# Designing a minibinder against an HPr family phosphocarrier

Target, an HPr family phosphocarrier from Bacillota: MIVRELEVLNELGFHSRVACRITRSAGEFQSSVHVKKNGQSFDLKNVTGVMMANAKHGDVVTVEIEGPDEEAAAAAMEKLFAEKFGER

Starting binder: NNDLSHLSGPAQAVERRRRLRELAVDLKDLTAQAIIAAKSGKHPHLLRQFISDAIKVIKEIRDLLQ

The two are predicted to dock like this:
């Protein structure tokens, strides 16, 4: 299992377009990908799950990745967050 | 920010096509989620959000085509 603390850098946070982009990227991997926030776990392969996490600009979220391709999945999530999900 | 004026003409065309493809995929996914939300009925506020964002994506596509 890989654990990463990732900052939400885009202005709008986890709104529905970003939720779709996160889900699309996470869905490329066999590993599970979850955000832990406020004692809850949210599946990043599910658009509703991402939106329920409701992360805002400036939030630091705990991302847990576990599975056969977890290193590639973690690298992809790090890149996606760093690139602001392709937004400003 | 869709400002491509810093790029050469050929580079602007390549980057515009790349952005149009990404937005088209966004639109596809947002409308698919709207269908799921409409069928389930469990999160009606999410249906509104998916549609609102789909409209924004359509406007961005329109602007890139001008």
């Amino acid at each position: 299992m890989i654990v990463r603390e990732l900052e939400v850098l885009n202005e709008l946070g986890f709104h529905s377009r970003v939720a779709c982009r996160i889900t699309r990227s996470a869905g490329e991997f066999q590993s599970s990908v979850h955000v832990k926030k406020n004692g809850q776990s949210f599946d990043l392969k599910n658009v509703t799950g991402v939106m329920m996490a409701n992360a805002k600009h400036g939030d630091v979220v705990t991302v847990e990745i576990e599975g056969p391709d977890e290193e590639a999945a973690a690298a992809a999530m790090e890149k996606l967050f760093a690139e602001k999900f392709g937004e400003r | 920010n869709n400002d491509l004026s810093h790029l050469s003409g050929p580079a602007q065309a390549v980057e515009r096509r790349r952005r149009l493809r990404e937005l088209a995929v966004d639109l596809k996914d947002l409308t698919a989620q709207a269908i799921i939300a409409a069928k389930s009925g469990k999160h009606p506020h999410l249906l509104r959000q998916f549609i609102s964002d789909a409209i924004k994506v359509i406007k961005e596509i329109r602007d890139l085509l001008q």

All structures and effects on binding described here are computed predictions, not measurements.

## Step 1

What does N1A/F50L do to the starting binder, our first template?

Result: It ranks about the same. On binder helix 2, F50 rests against target S16, V47 and M51. The smaller leucine keeps only S16, but binder Q49 gains contacts with target H15 and S16, perhaps compensating. In the binder's opening loop, N1A removes only a glancing contact with target R88.

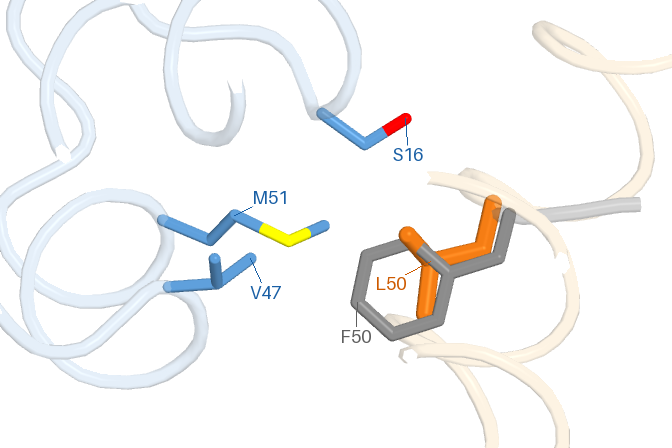
F50L near target S16, V47 and M51, with the old side chain gray, the new one orange and target residues blue. Each close-up shows one of several predicted models, with close polar atoms joined by dashes; the description keeps to bonds found in a majority of the models.

## Step 2

How does D26N, on binder helix 1, fare?

Result: The variant is a far poorer predicted binder. D26 lies against target R17 and forms salt bridges with target R21 and R24. Asparagine, similar in size but neutral, loses those bridges and only grazes R17. This arginine cluster appears to need the negative charge.

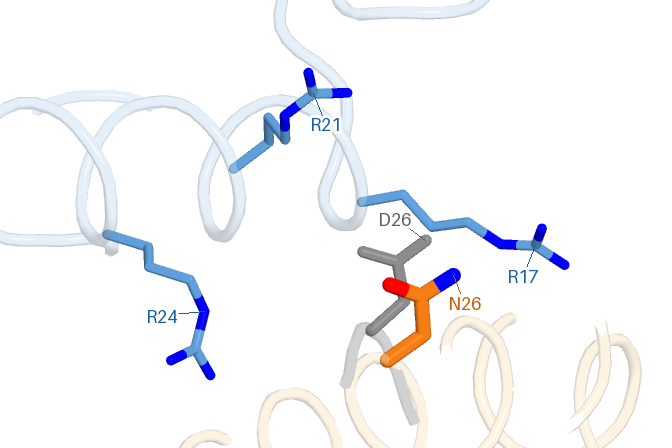
D26N with target R17, R21 and R24.

## Step 3

What happens with D29N/H45S?

Result: The pair ranks much lower. On binder helix 1, N29 still touches target C20 but loses the aspartate's salt bridge to target R24, and binder D26 lets go of R24 too. Binder position 45 has no lasting target contact either way, so the lost charge is the likelier cause, though neither substitution is tested alone.

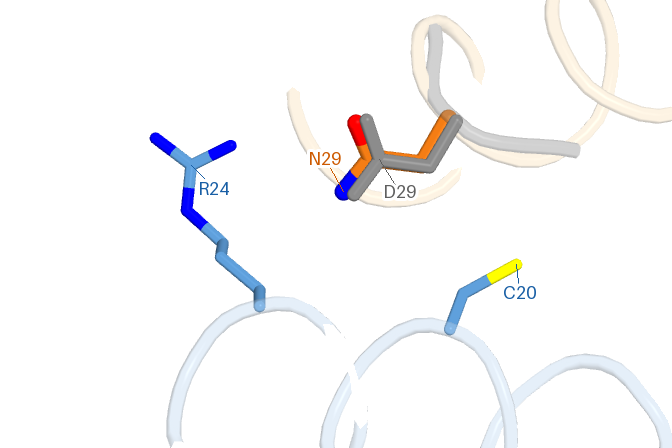
D29N with target C20 and R24.

## Step 4

What does F50L do by itself?

Result: It is predicted to be tolerated, with no real change in rank. Leucine contacts target S16 and M51 but not V47, and binder Q49 again picks up target H15 and S16. A nonpolar side chain seems to suffice here without an aromatic ring. The template keeps F50.

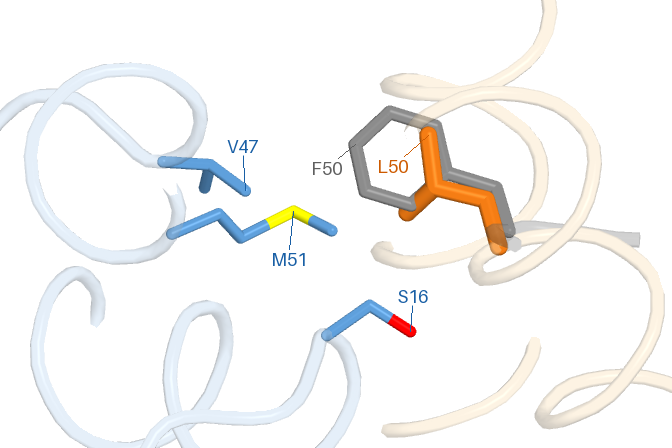
F50L with target S16, V47 and M51.

## Step 5

How does K56E, on binder helix 2, compare with the template?

Result: The two rank about level. K56 only brushes target R17, and glutamate makes no persistent contact. The reversed charge probably matters little because it finds no partner.

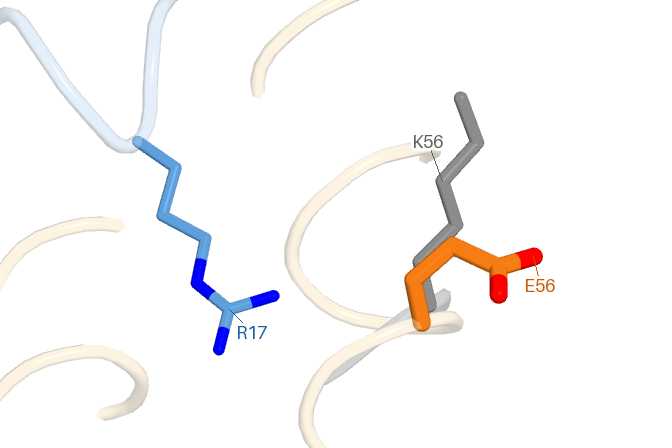
K56E with target R17.

## Step 6

What follows from D53K, on binder helix 2?

Result: This substitution is predicted to be highly damaging. D53 hydrogen-bonds to target H15 and S16 and to the backbone of target S16 and R17. With lysine, no reliable binding arrangement emerges. A long, positive side chain presumably cannot replace a compact hydrogen-bond acceptor here.

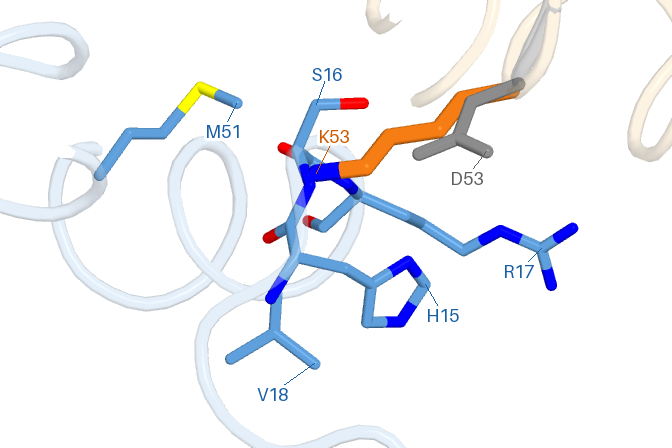
D53K, overlaid on the template's pose, with target H15, S16, R17, V18 and M51.

## Step 7

What is the effect of E60R, further along binder helix 2?

Result: The design ranks far lower. E60 forms a salt bridge with target R17, whereas arginine puts a positive charge beside that residue, probably turning attraction into repulsion. Binder F50 also loses contact with target M51.

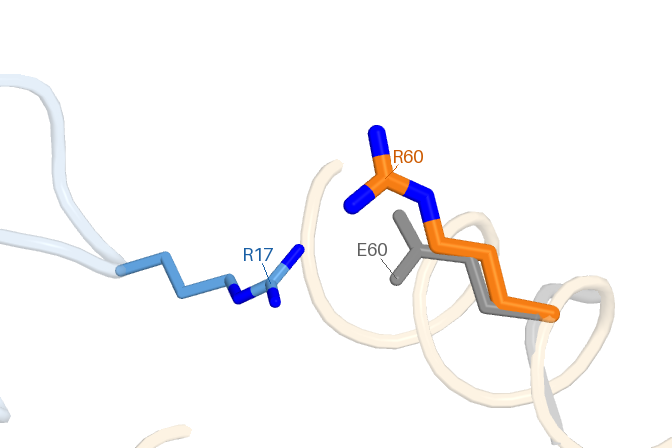
E60R with target R17.

## Step 8

How does the binder respond to D26N/L46E?

Result: It becomes a much poorer predicted binder, with no dependable placement on the target. The pair removes the charge facing target R21 and R24 and puts an acid where binder L46, on helix 2, meets nonpolar target M51. D26N alone already ranks far lower, so the share of L46E is unknown.

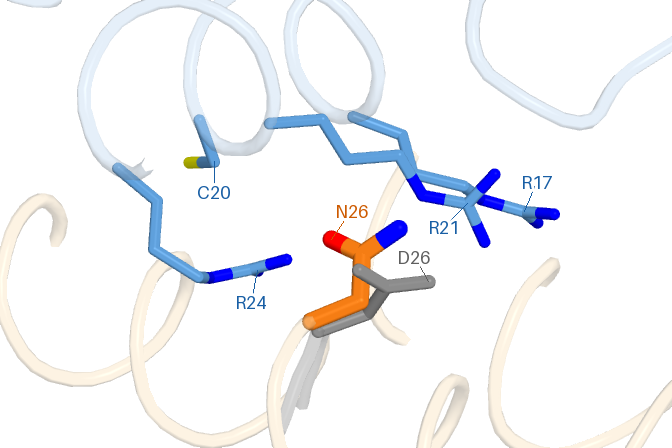
D26N, overlaid on the template's pose, with target R17, C20, R21 and R24.

## Step 9

What does L46K do?

Result: It ranks lower. Lysine gives up the leucine's contact with target M51 and only skims target T48, while binder Q49 also leaves M51. The methionine seems to prefer a hydrophobic neighbor to a charged one.

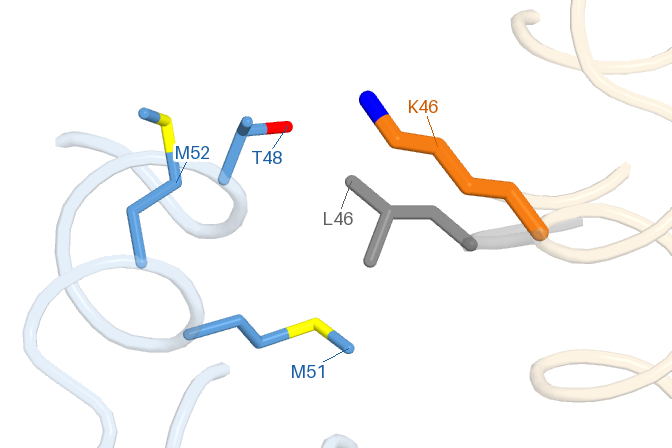
L46K with target T48, M51 and M52.

## Step 10

How does A37F, on binder helix 1, turn out?

Result: It is predicted to be advantageous and becomes the template. Alanine has no lasting target contact, while phenylalanine lightly touches target V47 and T48. Binder F50 gains target C20, although binder Q49 loses target M51. The ring may extend the hydrophobic patch, but such light contact only partly explains the gain.

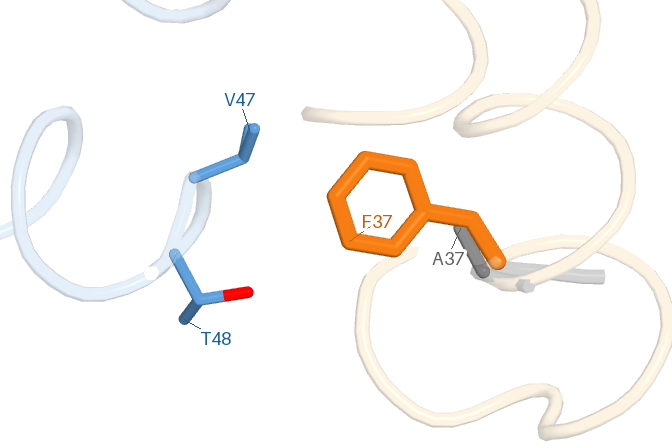
A37F with target V47 and T48.

## Step 11

What does A34I/K56E do to this template?

Result: The variant is a poorer predicted binder. Position 34, on binder helix 1, has no stable target contact before or after, and E56 again loses only a faint touch on target R17. K56E was tolerated on the earlier template, which casts suspicion on the bulkier isoleucine, but the contacts offer no explanation.

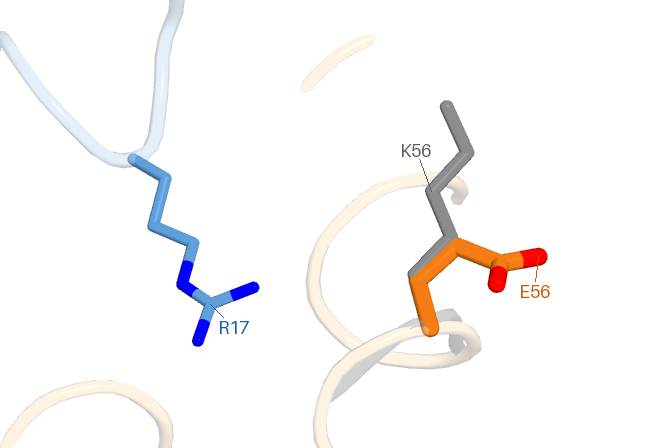
K56E with target R17.

## Step 12

What comes of D29E/Q33N, both on binder helix 1?

Result: The rank is essentially unchanged, and the template stays. E29 retains the contact with target C20 and the salt bridge to target R24, while the shorter N33 still reaches target V47. Together with step 3, this suggests that charge matters more than length at binder position 29.

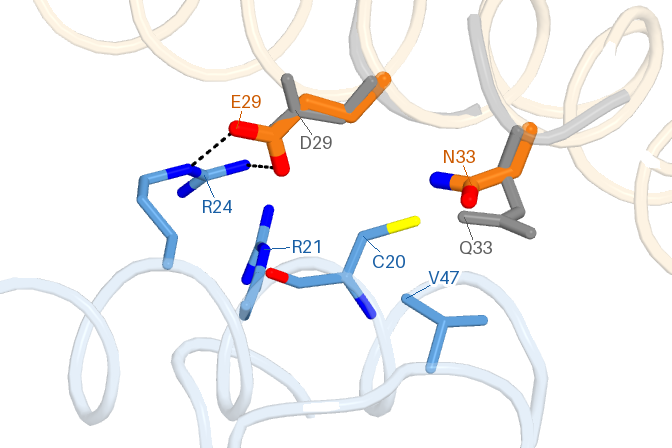
D29E/Q33N with target C20, R21, R24 and V47.

## Step 13

How does N1P/E60D fare?

Result: It ranks below the template. Proline drops the marginal contact with target R88. D60 keeps the salt bridge to target R17, but binder D53 loses its hydrogen bond to that residue's backbone. The shorter acid may shift the local fit, although N1P could also contribute.

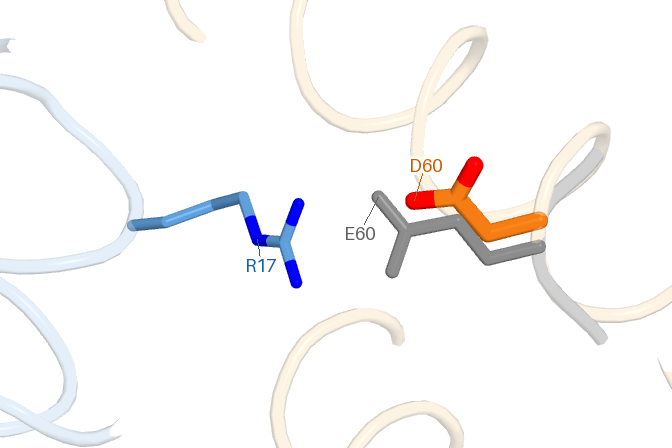
E60D with target R17.

## Step 14

What about F50L/E60D?

Result: This combination is predicted to be damaging. L50 keeps target S16 but gives up target C20, V47 and M51, while D60 still pairs with target R17. F50L was tolerated earlier and both E60D variants rank lower, hinting that glutamate's reach matters. The ring at binder position 50 may also count for more in this template.

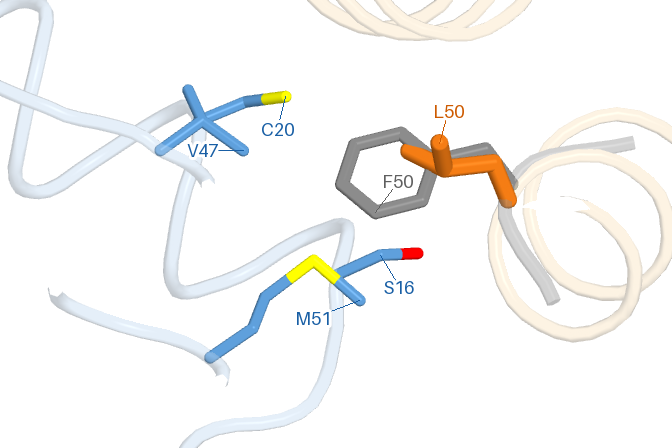
F50L with target S16, C20, V47 and M51.

## Step 15

What happens with F37P/L46I?

Result: The design ranks far lower. I46 keeps target M51 and adds target M52, while P37 leaves target V47 and just grazes target T48. Proline removes the ring gained in step 10 and tends to disrupt helices, making it the likelier cause, though the two substitutions are not separated.

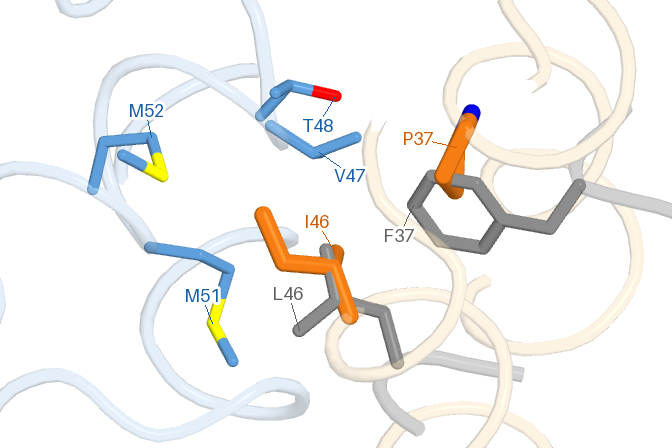
F37P/L46I with target V47, T48, M51 and M52.

## Step 16

What does D3N, in the binder's opening loop, do?

Result: It is predicted to be tolerated but brings no gain. Neither side chain holds a target contact, which probably explains why this acid is dispensable. A salt bridge from binder E22 to target R21 appears without changing the rank.

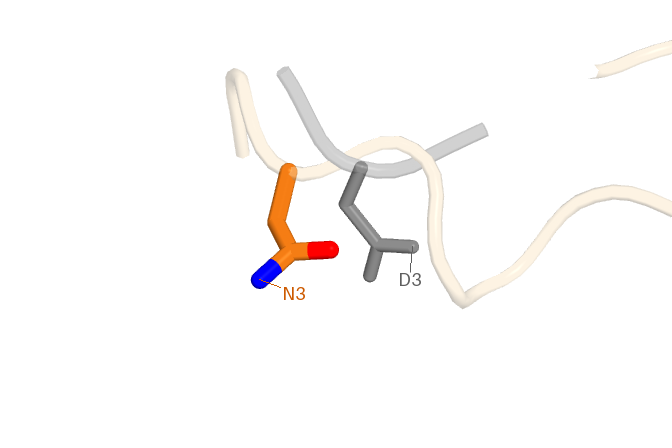
D3N, with no target residue near enough to draw.

## Step 17

How does L23D/Q33N, on binder helix 1, compare?

Result: The pair gives a better predicted binder and is carried forward as the template. L23 scarcely reaches target R17, whereas aspartate forms a salt bridge with it. Binder E22 and D26 also gain bridges, to target R21 and R17 respectively. N33 keeps its contact with target V47. The added acid is a plausible source of the gain, but it is never tested without Q33N.

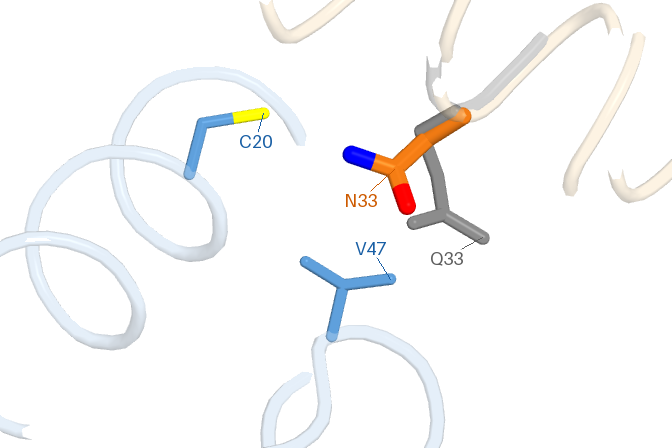
Q33N with target C20 and V47.

## Step 18

What is the effect of V57H, on binder helix 2?

Result: It is predicted to be strongly damaging. Histidine lies against target R17 as valine does, but binder D23 loses its bridge to R17, and binder Q49 and D53 lose hydrogen bonds to target S16 and H15 respectively. The larger, polar ring may crowd the arginine and unsettle its neighbors.

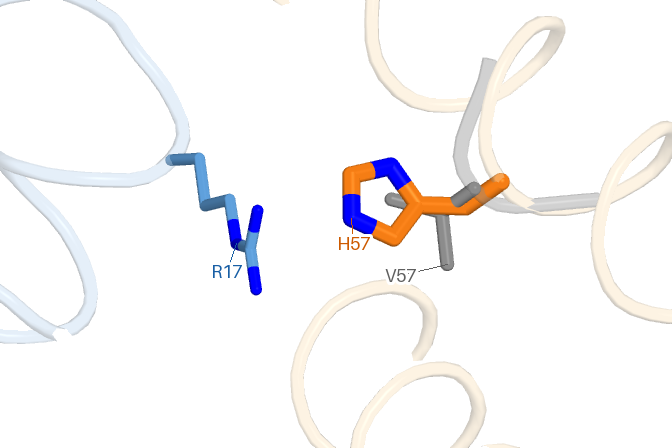
V57H with target R17.

## The final design and what the target asks of a binder

The best design is the template from step 17. It carries L23D/Q33N/A37F and ranks far higher than the start, with a confidently predicted interface.

Final binder: NNDLSHLSGPAQAVERRRRLREDAVDLKDLTANAIIFAKSGKHPHLLRQFISDAIKVIKEIRDLLQ

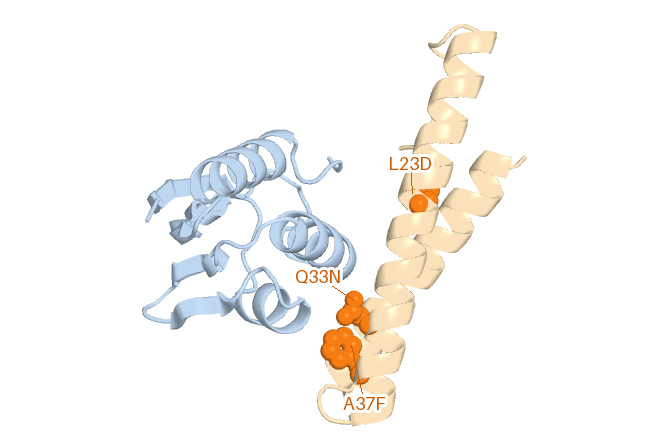
The final complex, with the target pale blue, the binder pale orange and side chains that differ from the start as orange spheres.

The predictions favor acids facing target R17, R21 and R24, supplied by binder E22, D23, D26, D29 and E60. D26 has the clearest support, binder position 29 appears to accept either acid, and position 60 seems to prefer glutamate. They also favor binder D53 as a hydrogen-bond acceptor at target H15, S16 and the R17 backbone, with the compact, nonpolar binder V57 beside R17.

Across target C20, V47 and M51, the predictions favor hydrophobic cover from binder L30, L46 and F50, with F37 at the edge. Leucine can stand in at position 50, at least in the starting design.

They argue against neutralizing the binder's interface acids, placing positive charges at its positions 46, 53 or 60, putting histidine at 57 and, less certainly, introducing proline at 37.